Engineer: The target is a bacterial HTH arsR-type domain-containing protein: MATMSDKAQHPHPIDAERVAHAKARVPSAEDAGRLTSLLSMMADPVRLRLIYALDVSEELCVGDLAIALEVSEDSVSYALKLLRSAGLVVTRKQGRVVFNRLAEDFPEPLRDHCLRQLVAITRR

The starting binder is a nanobody: QVQLVESGGALVQPGGSLRLSCAASGFEYIPVAVRWYRQAPGKEREWVAGMNLLLGITSYEDSVKGRFTISRDDARNTVYLQMNSLKPEDTAVYYCNVQRDTEYWGQGTQVTVSS

Folding the sequences together gives this model.
């Protein structure tokens, strides 16, 4: 005689079509890791304000970014190193001066939606 | 020691296809951000295509969307640009660019689209 405890586990998949649909569409674990790395780059006040400054002013050197953000040059340099290593910021050299700018392939949805629209909302 | 060498530029007829290659040496593997630029005579260098594995993004300048495809082969340390449906306006020197904390550039390869 089978007991109810032996039947407590359901056969899986319960819904094979929904499982197959999800499996075909979820990002791989590797891709999900890349997305969370990108979001982590945006999840810091200094980095966020730095990206915003470059979006509105096109390009700025470390010293001018430090003035604009009212933080130390060391804080700016560290933030820029992270953003450059992620491919979000590129540089242009002119003599001794290194200008920083957003990469041409900076994610446009992040520029339009996360920086320009969401920051404007929070200004209220 | 770090070096990027583009190849595959040629003279082709309008509507033709080319595949450009960018061989990278001096890296353990190609950096996460790779890009192609081009410069036509008398014009400023312009961005054409970019691929960023960290961000999961591939993007193209509007005039080349649907015709050009950027790709990479990490086993061969090579970046590619497949160019289809070529037009005379695509005539330029094409440059490979890769980025870690700094950008690295190749010497360029000439593409000429003419009948």
């Amino acid at each position: 005689m089978a007991t109810m405890s032996d039947k407590a586990q359901h056969p899986h998949p319960i819904d094979a079509e929904r499982v197959a649909h999800a499996k075909a569409r979820v990002p791989s674990a590797e891709d999900a890791g890349r997305l969370t790395s990108l979001l982590s780059m945006m999840a810091d006040p200094v980095r966020l304000r730095l990206i915003y400054a470059l979006d509105v002013s096109e390009e700025l050197c470390v010293g001018d970014l430090a003035i604009a953000l009212e933080v130390s040059e060391d804080s700016v340099s560290y933030a820029l190193k992270l953003l450059r290593s992620a491919g979000l910021v590129v540089t242009r050299k002119q003599g001794r001066v290194v200008f920083n700018r957003l990469a041409e392939d900076f994610p446009e949805p992040l520029r339009d939606h996360c920086l320009r629209q969401l920051v404007a909302i929070t200004r209220r | 020691q770090v070096q990027l060498v583009e190849s595959g530029g040629a003279l082709v007829q309008p509507g033709g296809s080319l595949r450009l290659s960018c061989a990278a040496s001096g890296f353990e593997y190609i950096p996460v951000a790779v890009r192609w630029y081009r410069q036509a005579p008398g014009k400023e260098r312009e961005w054409v295509a970019g691929m960023n594995l960290l961000l999961g993004i591939t993007s193209y300048e509007d005039s080349v969307k649907g015709r050009f495809t950027i790709s990479r082969d990490d086993a061969r340390n090579t970046v590619y640009l497949q160019m289809n449906s070529l037009k005379p306006e695509d005539t330029a020197v094409y440059y490979c660019n890769v980025q870690r904390d700094t950008e690295y550039w190749g010497q360029g390869t000439q593409v000429t689209v003419s009948s």

How does it sit?

Analyst: Both the structures and the binding outcomes judged from them are computed, not measured. Numbering runs sequentially along each chain, without an antibody scheme.

In the binder's CDR1, R35 reaches target loop residues G87 and D105, while framework Y37 and W47 meet target E104. From CDR2, N52 and L54 contact target A86, L55 rests against target L38, L88 and P107, and I57 also meets that proline. In CDR3, Q99 hydrogen-bonds to the backbone of target R84 and V89, D101 contacts target R84, and E103 lies against target V90.

Engineer: Binder R35 hydrogen-bonds to the target's G87 backbone and forms a salt bridge with its D105. Is complex formation favoured or disfavoured by R35→K?

Analyst: Disfavoured, in the prediction. No reliable pose emerges. Lysine keeps the charge, so arginine's reach and branched hydrogen-bonding head probably matter too.

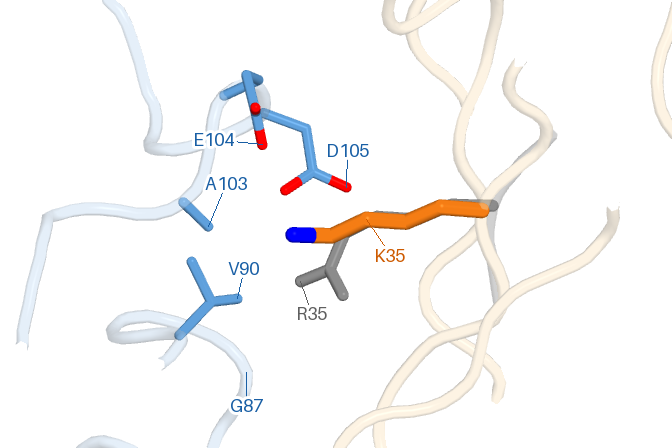
R35→K overlaid on the earlier pose, with the old side chain gray, the new one orange, and target G87, D105 and neighbours blue. In every panel, a dashed line is a polar contact in that particular model; the text counts only contacts that most of the models share.

Engineer: How does predicted affinity change when R35→Y replaces that same arginine?

Analyst: It falls, and the variant cannot be placed with confidence. Tyrosine can donate a hydrogen bond, but the missing charge opposite target D105 is a likely cost.

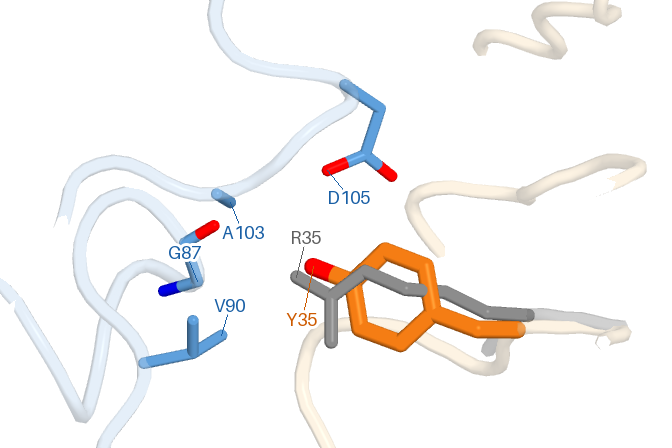
R35→Y on the earlier pose, near target G87 and D105.

Engineer: Binder V32, in CDR1, only grazes target S85. Would V32→L disrupt binding?

Analyst: Yes, predicted binding is weakened. The pose becomes uncertain, perhaps because there is little room for a longer side chain.

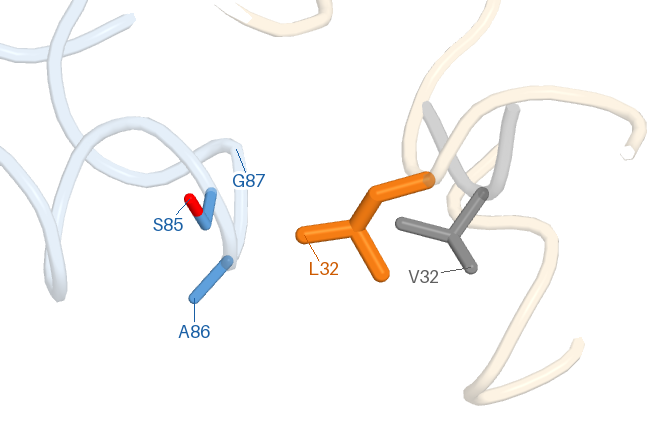
V32→L on the earlier pose, beside target S85, A86 and G87.

Engineer: Binder G50, in CDR2, just brushes target D105. Would G50→F help or hurt the interaction?

Analyst: Hurt, as modelled. No dependable arrangement appears. A ring where there was no side chain may crowd the target loop.

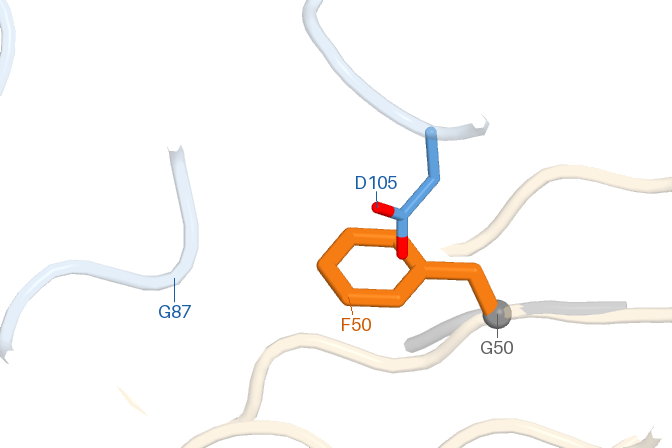
G50→F on the earlier pose, near target G87 and D105.

Engineer: Binder G56, also in CDR2, has no consistent target contact. Is G56→L a gain or a loss for binding?

Analyst: A large predicted gain, and this variant becomes the reference. Leucine lies against R34 on a target helix. Elsewhere, binder V32 now meets target G87, and binder E103 hydrogen-bonds to the backbone and side chain of target T91. Covering the arginine's hydrocarbon stem may help settle the whole interface.

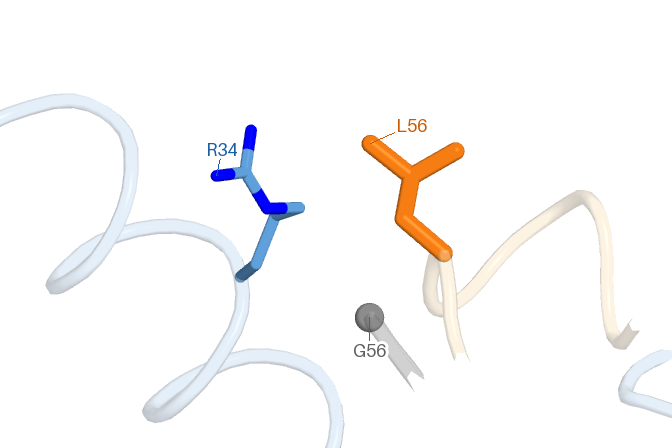
G56→L with target R34.

Engineer: So binder E103 now touches target V90 and bonds to target T91. Does E103→Y favour or disfavour the complex?

Analyst: It is predicted to disfavour it strongly. No convincing pose remains, suggesting that the large ring fits poorly against this target strand.

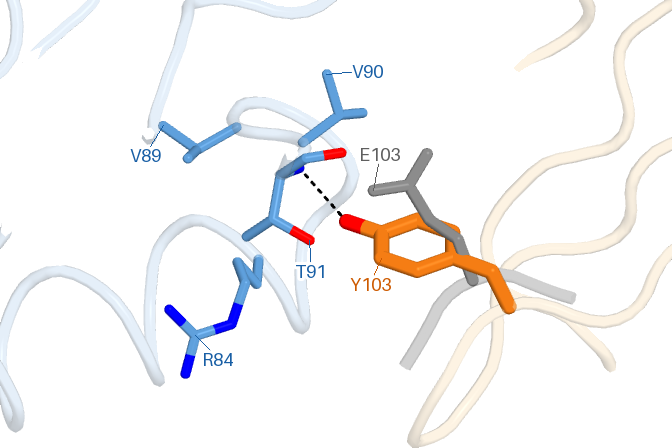
E103→Y with target R84, V89, V90 and T91.

Engineer: In the reference, binder D101 forms a salt bridge with target R84. Describe the change in predicted affinity from D101→N.

Analyst: Predicted affinity falls. Asparagine only skims target R84 and S85, and binder E103 loses its bonds to target T91. Since the shape is similar, the charge probably helps hold CDR3 in place.

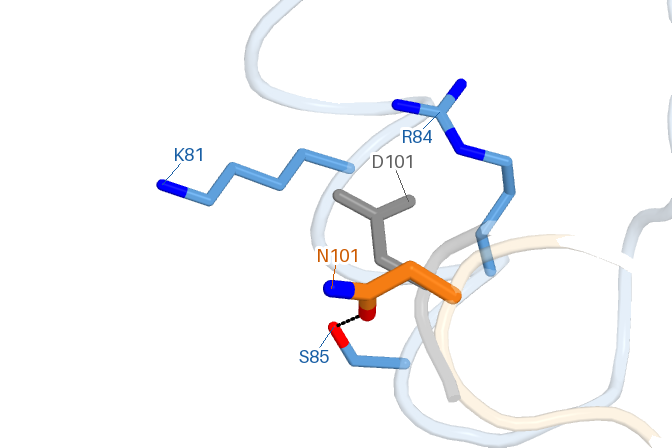
D101→N with target K81, R84 and S85.

Engineer: Back at binder E103, against target V90 and T91, would E103→H disrupt binding?

Analyst: Yes, modelled binding suffers. Histidine contacts both residues and keeps the bond to the T91 backbone, but not to its side chain, while binder V32 leaves target G87. The ring may shift how the nanobody sits.

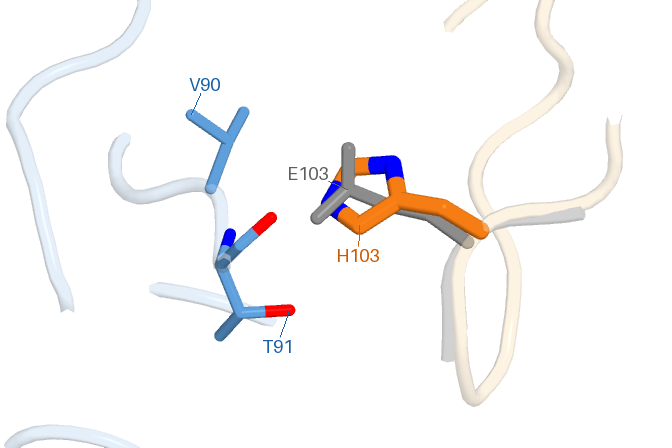
E103→H with target V90 and T91.

Engineer: Binder L55 rests on target L38 in the reference. Would L55→Y help or hurt?

Analyst: Help, by the prediction, so it joins G56→L in the reference. Tyrosine spans target S37, L38, A86 and L88. Broader coverage of this mostly nonpolar patch seems to outweigh a lost hydrogen bond between binder E103 and the target's T91 side chain.

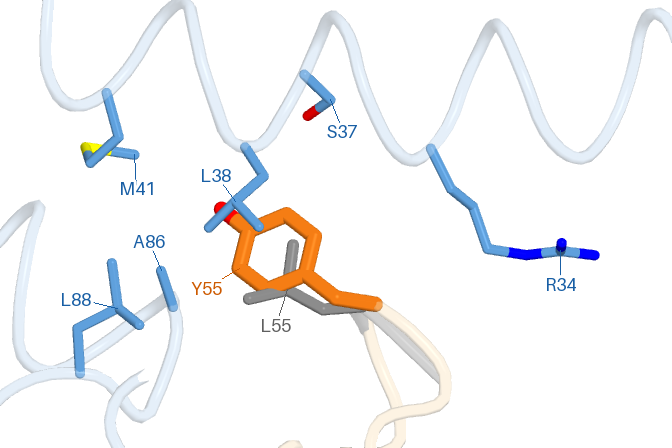
L55→Y with target S37, L38, A86 and L88.

Engineer: Binder E103 still contacts target V90 and bonds to the target's T91 backbone. Is E103→D a gain or a loss, in your view?

Analyst: Seemingly a loss in predicted binding. Aspartate hardly reaches target T91 and gives up V90, although binder S59 picks up target D105. With the charge unchanged, the shorter reach is the likely cause.

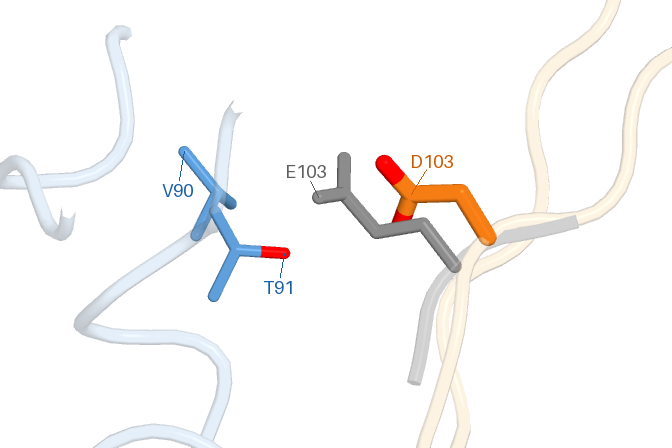
E103→D with target V90 and T91.

Engineer: Binder R35 retains its links to target G87 and D105. Is complex formation favoured or disfavoured by R35→E?

Analyst: Heavily disfavoured, as computed, with no trustworthy pose. Glutamate presumably repels target D105, and it cannot replace arginine as a hydrogen-bond donor.

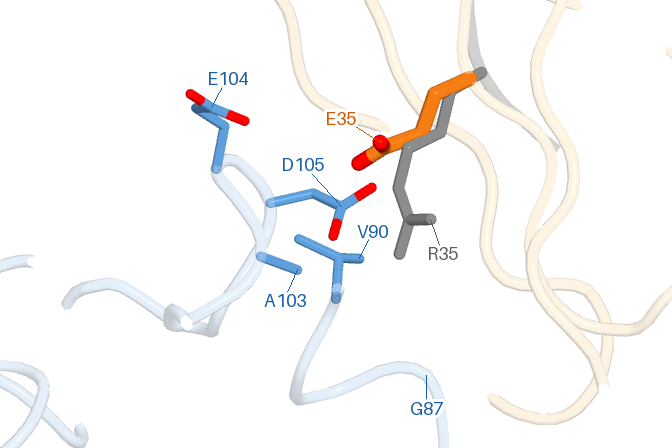
R35→E on the earlier pose, near target G87, E104 and D105.

Engineer: Binder L54 leans on target A86. What happens to predicted affinity with L54→D?

Analyst: It holds about steady, and the reference keeps leucine. Aspartate makes only glancing contact with target R34 and S85, so the leucine's packing apparently contributes little.

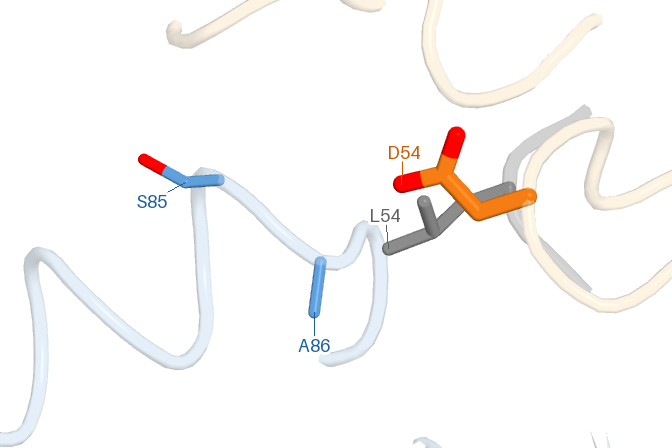
L54→D with target S85 and A86.

Engineer: Binder Y55 covers target S37, L38, A86 and L88. Would Y55→R disrupt binding?

Analyst: Yes, severely, in the prediction. The nanobody has no settled placement. A charged side chain probably suits this nonpolar patch much less than leucine or tyrosine does.

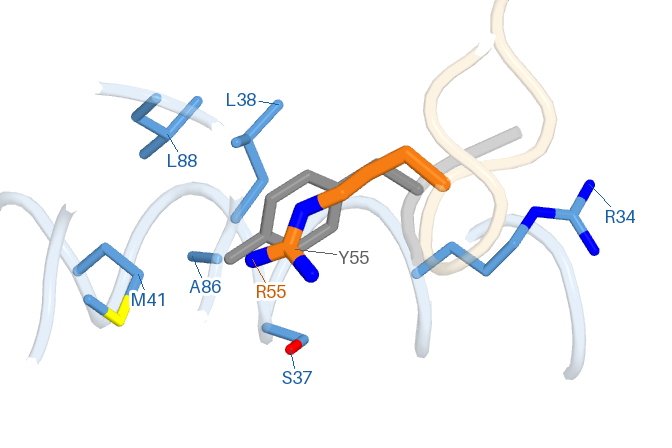
Y55→R with target S37, L38, A86 and L88.

Engineer: Consider binder E103 again, against target V90 and bonded to target T91. Would E103→L help or hurt?

Analyst: It is predicted to help, and the substitution enters the reference. Leucine keeps the V90 contact without the hydrogen bond, while binder I57 loses touch with target P107. Nonpolar packing on valine may matter more than that bond, and leucine offers it without the rigid ring of histidine or tyrosine.

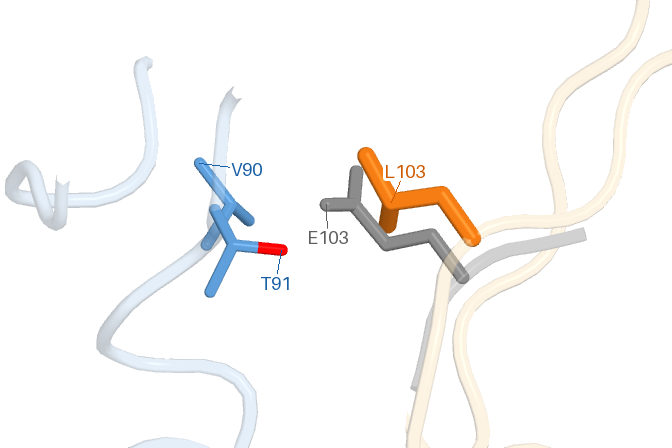
E103→L with target V90 and T91.

Engineer: Binder N52 hydrogen-bonds to the target's A86 backbone. Is N52→Y a gain or a loss?

Analyst: A large loss in modelled binding. Tyrosine hydrogen-bonds to target G87 and D105 and also touches target L88 and P107, while binder Q99 gains contact with G87. However, binder L54 and Y55 both leave target A86, and Y55 also leaves target L88. The ring seems to make its contacts by displacing more useful ones.

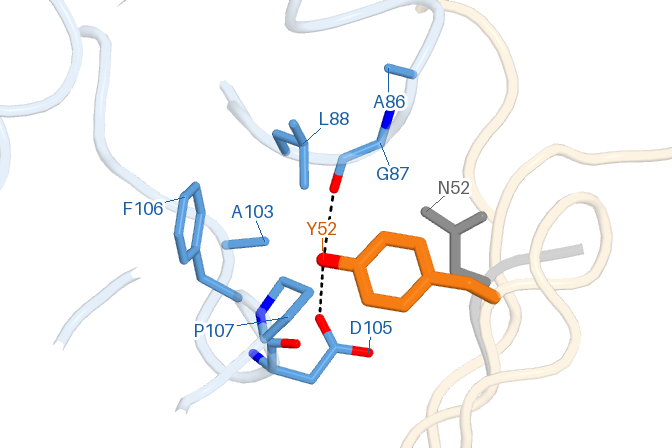
N52→Y with target A86, G87, L88, D105 and P107.

Engineer: Binder V32 now nestles against target A86 and G87. Does V32→Y favour or disfavour complex formation?

Analyst: The prediction disfavours it. Tyrosine lies against target R84 and S85 instead. Together with the leucine variant, this suggests a spot suited to a small side chain.

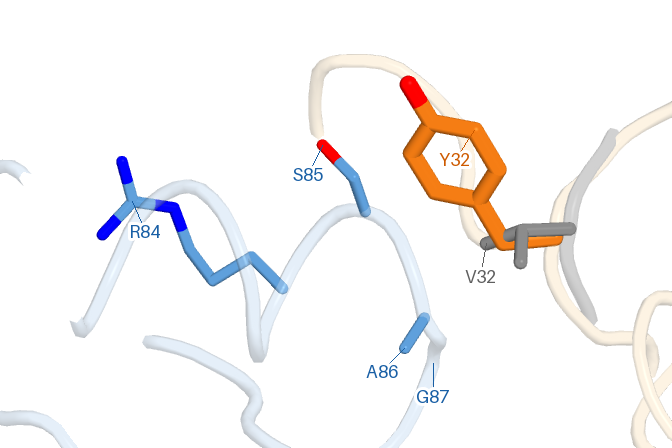
V32→Y with target R84, S85, A86 and G87.

Engineer: Which design comes out best overall?

Analyst: The one carrying L55→Y, G56→L and E103→L. It has a confidently modelled interface and is predicted to bind far better than the start.

Its sequence is: QVQLVESGGALVQPGGSLRLSCAASGFEYIPVAVRWYRQAPGKEREWVAGMNLLYLITSYEDSVKGRFTISRDDARNTVYLQMNSLKPEDTAVYYCNVQRDTLYWGQGTQVTVSS

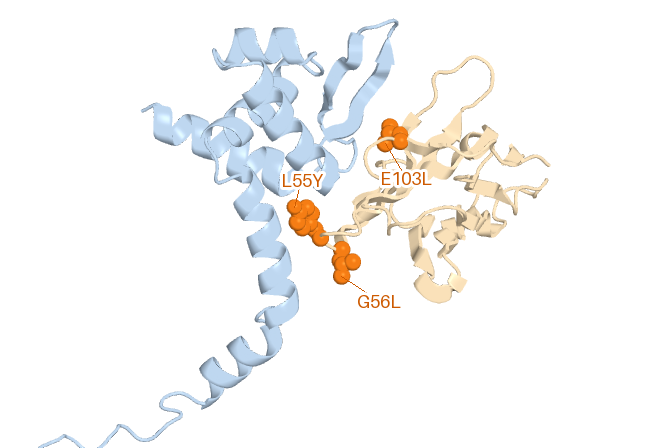
The final complex, with the target pale blue, the binder pale orange, and side chains that differ from the start as orange spheres.

Engineer: What does this target want from a binder?

Analyst: The predictions favour a precise polar anchor combined with nonpolar packing. The anchor is binder R35, facing target G87 and D105, where even lysine falls short. The packing comes from tyrosine at binder position 55 over the target's L38 and L88 patch, leucine at 56 against target R34, and leucine at 103 against target V90.

They also favour keeping binder V32 and N52 compact beside target A86, and an acid at binder position 101. Binder Y37, W47 and Q99 contact the target in both the starting and final designs, though no variant tests them, while position 54 tolerates aspartate.

In the binder, they argue against replacing R35, adding bulk at 32, 50 or 52, putting a positive charge at 55, and using a ring or a short acid at 103. Extra contacts are not expected to help when they come at the cost of the CDR2 packing on target A86 and L88.